# Tuning a minibinder against a Puccinia RlpA-like protein

The target sequence, from a Puccinia RlpA-like protein double-psi beta-barrel domain-containing protein: MISASPIPKHDRLERRYNGMATWFYPKVGACGDTNSKADYIVAMNHAQYGTGELCHKSVVIVNVDSGKSVVATIEDECPECDYGSLDLSPAVFQELGELKTGILPITWDWA

The starting 91-residue minibinder: DEEEEEKLRRLVESLLKLARELKKLRKEGVEFMPREVYRLVKKVQGKYMEVDDRDLFKASVVVFRFVMGEISDEEMERALEEIMEEWRRNQ

The target site combined strand residues (Met20, Thr22, Trp23, Pro105), a stretch running from Lys100 to Ile103, and the acidic loop residue Asp82. The binder met it mainly with its second and third helices and neighboring loops. All structures and outcomes here were computed, not measured. Each trial modified the best design so far, called the template.

## Trial 1: Val61Arg + Glu70Leu

The Val61Arg + Glu70Leu variant was predicted to bind less avidly than the template. Binder Val61 had packed against target Ile103, and binder Glu70 had formed a salt bridge with target Lys100. Crowding the first contact or neutralizing the second could have been costly, but no reliable pose emerged, and the pair was dropped.

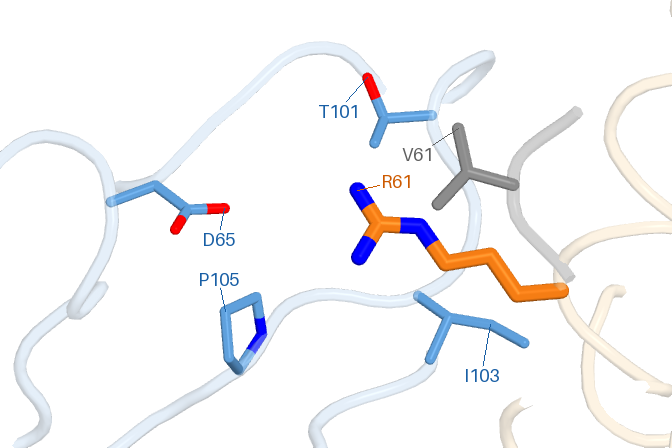
Val61Arg near target Thr101, Ile103 and Pro105, with the old side chain gray, the new one orange and target residues blue. Each close-up shows one of several predicted models, with close polar atoms joined by dashes; only those that persist from model to model count as bonds in the text.

## Trial 2: Val62Ala

The Val62Ala variant was expected to associate more readily than the template, and it took over that role. Neither side chain at this third-helix position touched the target consistently, so contacts did not explain the gain. Alanine's preference for helices may have helped indirectly.

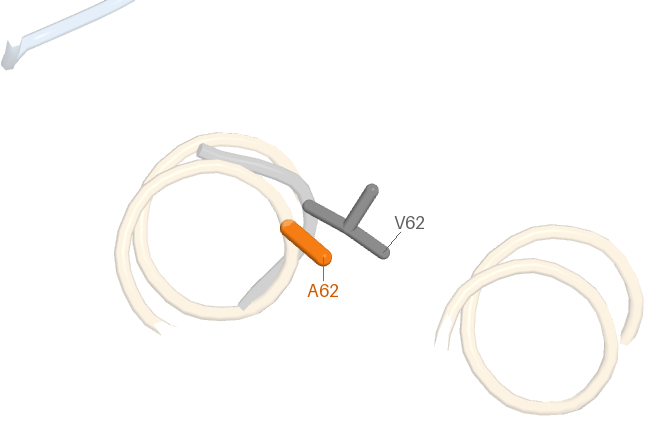
Val62Ala, with no target residue close enough to draw.

## Trial 3: Pro34Glu + Arg35Glu

With Pro34Glu + Arg35Glu applied, predicted binding was greatly reduced, and the template stood. In the second helix, Pro34 had rested on target Thr22, Trp23 and Gly102, while Arg35 had touched Thr22 and Cys78 and paired with Asp87. The variant could not be placed confidently. Two new carboxylates plausibly clashed with this partly acidic surface.

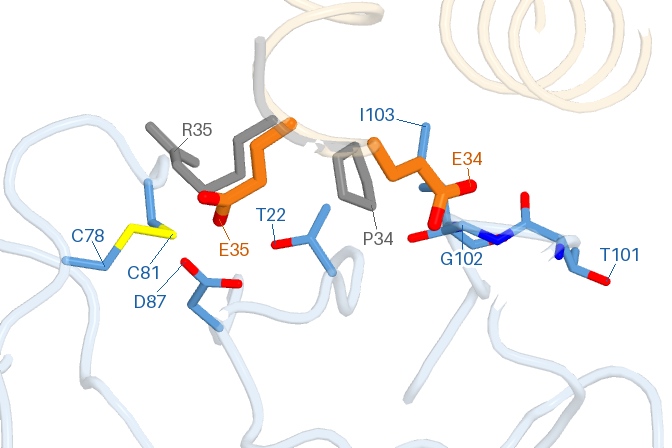
Pro34Glu + Arg35Glu laid onto the template's pose, near target Thr22, Cys78, Asp87 and Gly102.

## Trial 4: Glu31Pro + Glu70Lys

The Glu31Pro + Glu70Lys variant, set against the template, was modelled as a far weaker binder and discarded. Binder Glu31 had only grazed target Tyr25, whereas Glu70 had paired with target Lys100. Lysine might have repelled that partner, or proline distorted its own loop; without a dependable pose, both remained conjecture.

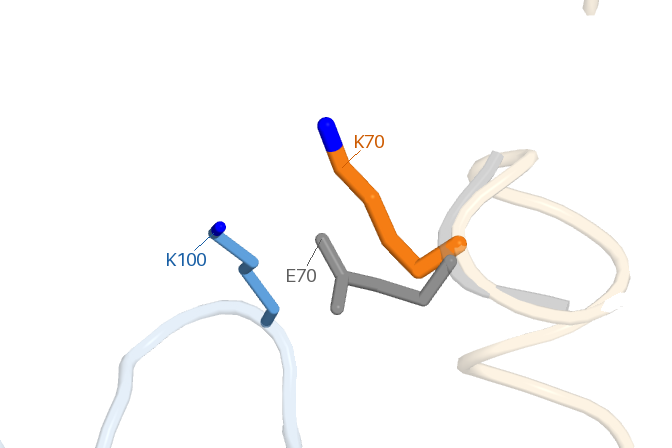
Glu70Lys beside target Lys100.

## Trial 5: Met33Pro + Asn90Gln

Met33Pro + Asn90Gln was predicted to make recognition deteriorate, and was not kept. The binder's loop residue Met33 had lain against target Trp23 and Tyr25, but proline merely brushed Trp23. Position 90 made no lasting contact either way. Salt bridges to target Glu80 and Lys100 also disappeared, as did packing on Leu104, suggesting a wider disturbance.

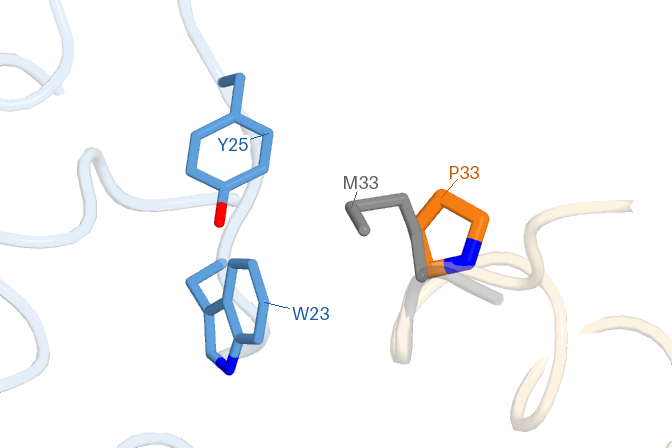
Met33Pro beside target Trp23 and Tyr25.

## Trial 6: Phe57Ala + Ser60Ala

Phe57Ala + Ser60Ala strengthened predicted binding and became the template. Binder Phe57 had covered target Met20, Ile103, Leu104 and Pro105; alanine kept only Met20. Position 60 skimmed target Ile103 before and after. Meanwhile, binder Arg54 gained packing on target Pro105, and Arg35 left target Cys78. Less bulk may have let the third helix settle differently, though neither substitution was tested alone.

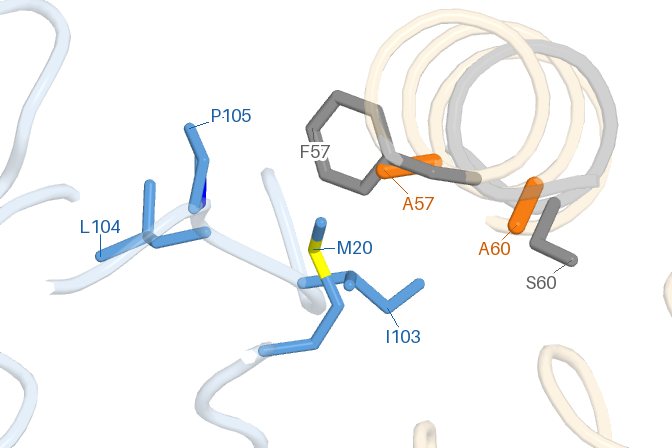
Phe57Ala + Ser60Ala facing target Met20, Ile103, Leu104 and Pro105.

## Trial 7: Arg54Lys + Ala60Val

The Arg54Lys + Ala60Val variant was likely to bind far less avidly than the template, which stayed. Binder Arg54 had paired with target Asp65 and packed on Pro105; lysine held neither contact, despite carrying the same charge. Arginine's longer reach and flat guanidinium group may have mattered. Binder Val60 pressed more fully on target Ile103, without rescuing the pair.

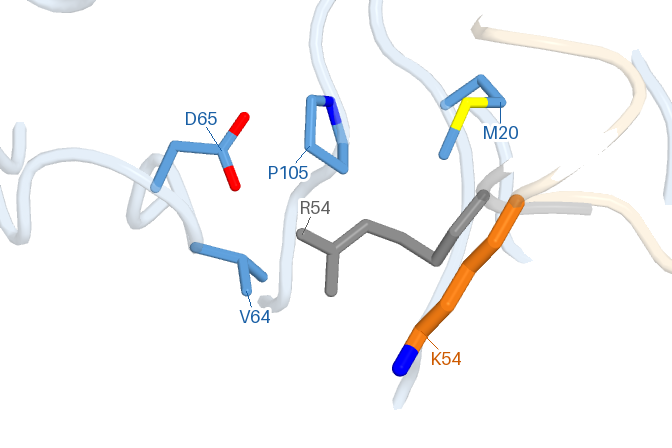
Arg54Lys near target Val64, Asp65 and Pro105.

## Trial 8: Phe64Glu + Arg65Lys

The Phe64Glu + Arg65Lys variant was expected to associate much less readily than the template, and was set aside. Binder Phe64 had spread across target Lys100, Thr101 and Gly102, while binder Arg65 had hydrogen-bonded to Thr101. The new pose was uncertain. Glycine leaves backbone exposed, which an aromatic ring probably covered better than a carboxylate could.

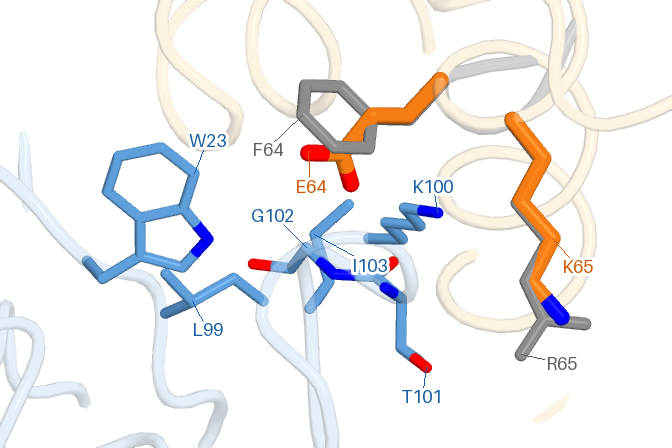
Phe64Glu + Arg65Lys laid onto the template's pose, near target Lys100, Thr101 and Gly102.

## Trial 9: Arg35Tyr + Arg54Lys

With Arg35Tyr + Arg54Lys applied, modelled binding fell sharply, leaving the template unchanged. Binder Tyr35 kept arginine's contact with target Thr22, added packing on Glu80 and Cys81, and hydrogen-bonded to Asp82 and the backbone of Glu80 and Asp82. Binder Lys54, however, again lost target Asp65 and Pro105. Two large setbacks sharing Arg54Lys cast suspicion on it without isolating it.

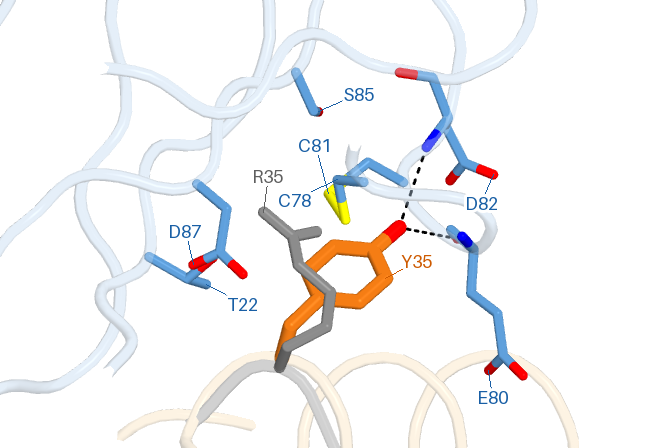
Arg35Tyr among target Thr22, Glu80, Cys81 and Asp82.

## Trial 10: Ala60Ile + Glu70Ala

The Ala60Ile + Glu70Ala variant was computed to be a much weaker binder than the template, and was dropped. Binder Ala70 gave up the salt bridge to target Lys100. Ile60 packed on target Ile103, but binder Tyr38, Val61 and Phe64 lost their contacts with target Met20, Ile103 and Thr101, respectively. The branched side chain may have wedged the surfaces apart.

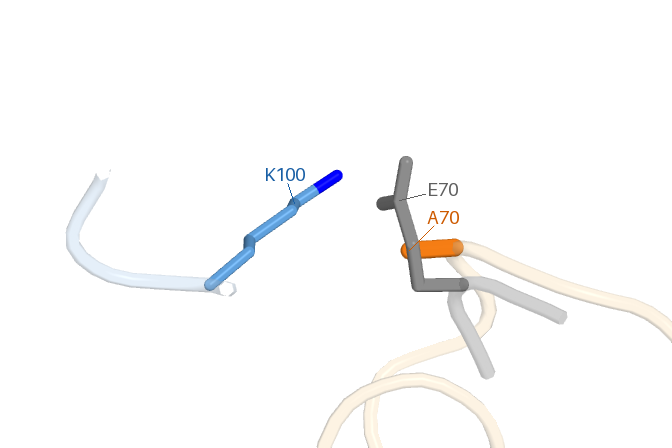
Glu70Ala beside target Lys100.

## Trial 11: Arg35Lys + Val61Gly

Recognition was expected to deteriorate under Arg35Lys + Val61Gly, so the template remained. Binder Lys35 retained target Thr22 and gained salt bridges to Glu80 and Asp87. Gly61 scarcely reached target Thr101 and Ile103, where valine had packed. Binder Arg65 gained packing on Thr101, while Arg54 slipped off target Pro105. Glycine, which lacks a side chain and destabilizes helices, may have outweighed the new charge pairs.

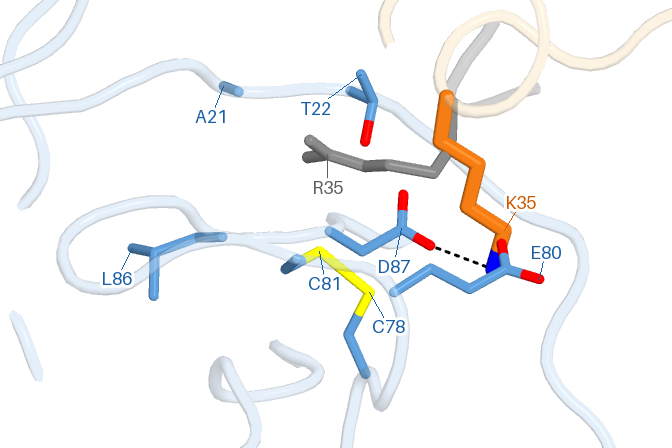
Arg35Lys near target Thr22, Glu80 and Asp87.

## Trial 12: Glu4Leu + Arg65Gln

Glu4Leu + Arg65Gln strengthened binding in the prediction, and both were carried forward. Position 4, in the first helix, had no stable target contact in either form. At binder position 65, arginine's hydrogen bond to target Thr101 gave way to one between glutamine and the Lys100 backbone. A neutral donor may have suited the neighborhood of a lysine, although an indirect effect of Leu4 remained possible.

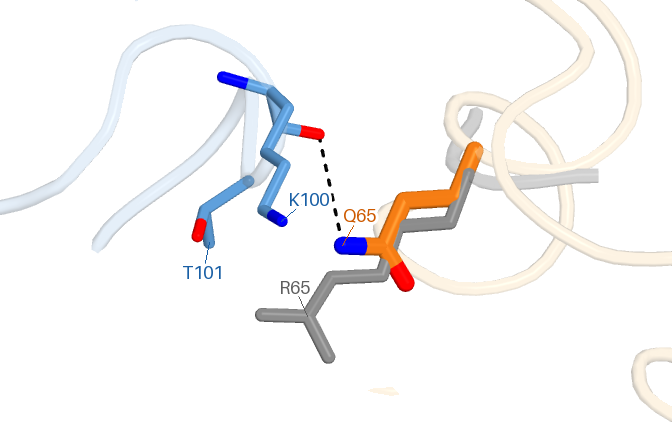
Arg65Gln beside target Lys100 and Thr101.

## Trial 13: Arg54His + Gln65Phe

The Arg54His + Gln65Phe variant was predicted to bind far less avidly than the template, and was rejected. It had no trustworthy pose. Histidine, shorter and mostly neutral, was unlikely to reproduce binder Arg54's salt bridge to target Asp65. Phenylalanine's ring could not supply binder Gln65's hydrogen bond to target Lys100.

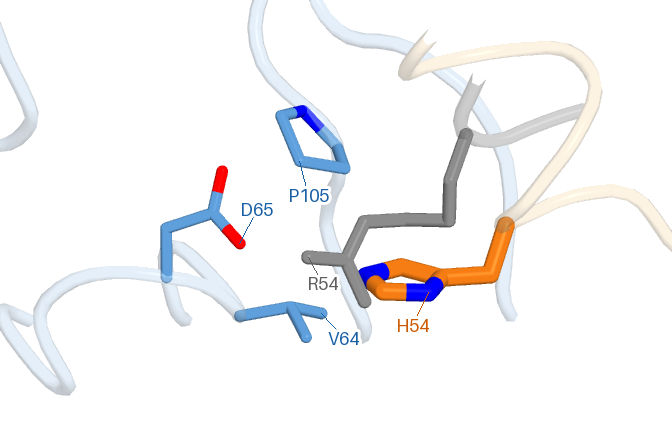
Arg54His near target Val64, Asp65 and Pro105.

## Trial 14: Arg10Glu

The Arg10Glu variant was expected to associate about as readily as the template, which was retained. Neither residue at this first-helix position engaged the target steadily, which probably explained why reversing the charge mattered so little.

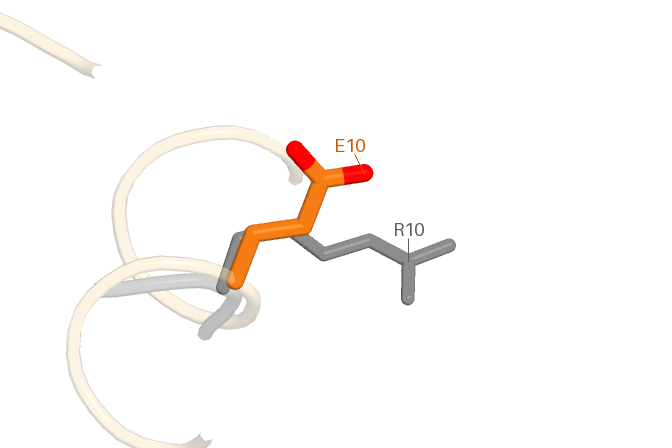
Arg10Glu, with no target residue within drawing distance.

## Trial 15: Met33Thr + Glu70Asp

With Met33Thr + Glu70Asp applied, predicted binding was reduced, and neither was kept. Binder Met33 had packed on target Trp23, Phe24 and Tyr25, all of which threonine failed to hold. Glu70 had packed on target Lys100, which aspartate hardly touched. Binder Phe64 also lost target Thr101. Both replacements may simply have been too short.

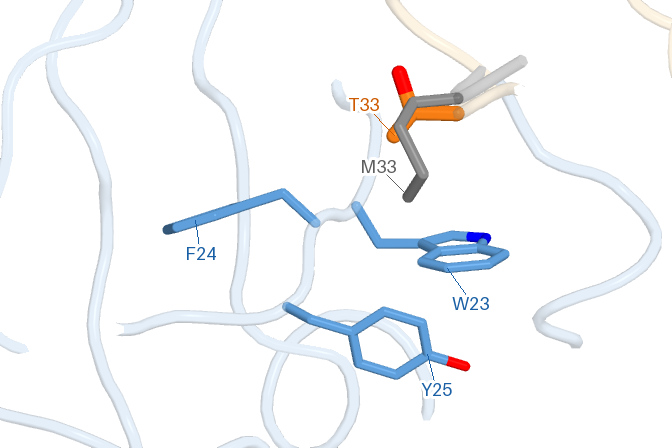
Met33Thr beside target Trp23, Phe24 and Tyr25.

## Trial 16: Asn90Gln

The Asn90Gln variant was modelled as roughly equivalent to the template, and was not adopted. This fourth-helix position again had no persistent target contact. The result pointed to Met33Pro as the likely cause of the loss in trial 5, although the template had changed since then.

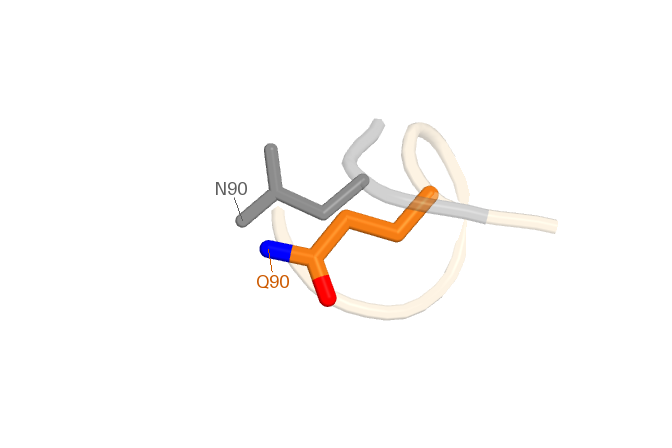
Asn90Gln, with no target residue near enough to show.

## Trial 17: Asp53Leu + Val61Ser

Asp53Leu + Val61Ser was predicted to improve recognition, and became the template. Binder Asp53 had barely reached target Met20, whereas leucine packed along Asn18, Gly19 and Met20. Ser61 gave up target Ile103 but kept Thr101 and hydrogen-bonded to its backbone. Binder Arg54, Leu56 and Ala57 gained target Val64, Met20 and Pro105, respectively, while binder Phe64 lost Thr101. Broader nonpolar coverage and the new hydrogen bond could each have contributed.

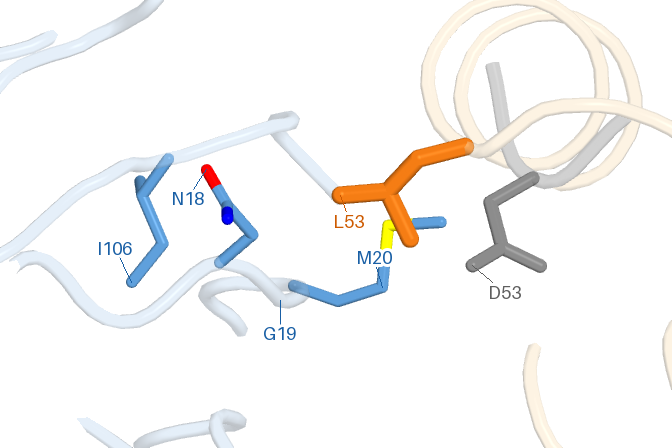
Asp53Leu beside target Asn18, Gly19 and Met20.

## What the target wants from a binder

The best design overall came from trial 17: DEELEEKLRRLVESLLKLARELKKLRKEGVEFMPREVYRLVKKVQGKYMEVDLRDLAKAASAVFQFVMGEISDEEMERALEEIMEEWRRNQ

It carried Glu4Leu + Asp53Leu + Phe57Ala + Ser60Ala + Val61Ser + Val62Ala + Arg65Gln. Its modelled interface was confident, and its predicted binding far exceeded that of the starting design.

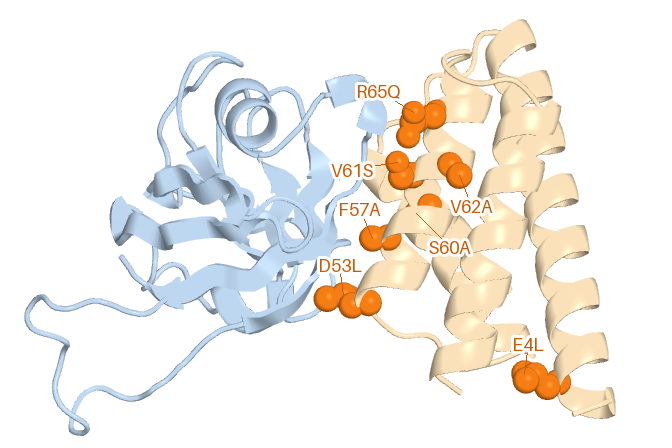
The final complex, with the target pale blue, the binder pale orange and side chains that differ from the start as orange spheres.

Most substitutions came in pairs, so individual preferences remain inferences. The predictions favored nonpolar cover for the target's Met20, Ile103 and Pro105, with leucine at binder position 53, small alanines at 57 and 60, and support from Tyr38 and Leu56. Binder Met33 and Pro34 covered target Trp23 and its neighbors. Along target Lys100 to Gly102, the favored combination was aromatic Phe64, neutral polar Ser61 and Gln65, and Glu70 reaching the lysine.

The target's acidic residues were met by positive side chains: binder Arg35, Arg39 and Lys42 against Glu80, Asp82 and Asp87, and Arg54 against Asp65.

The predictions argued against replacing binder Arg54, Met33 or Glu70, placing acids at 34, 35 or 64, putting branched bulk at 60, and using glycine or arginine at 61. Extra contacts at one position did not guarantee a better design.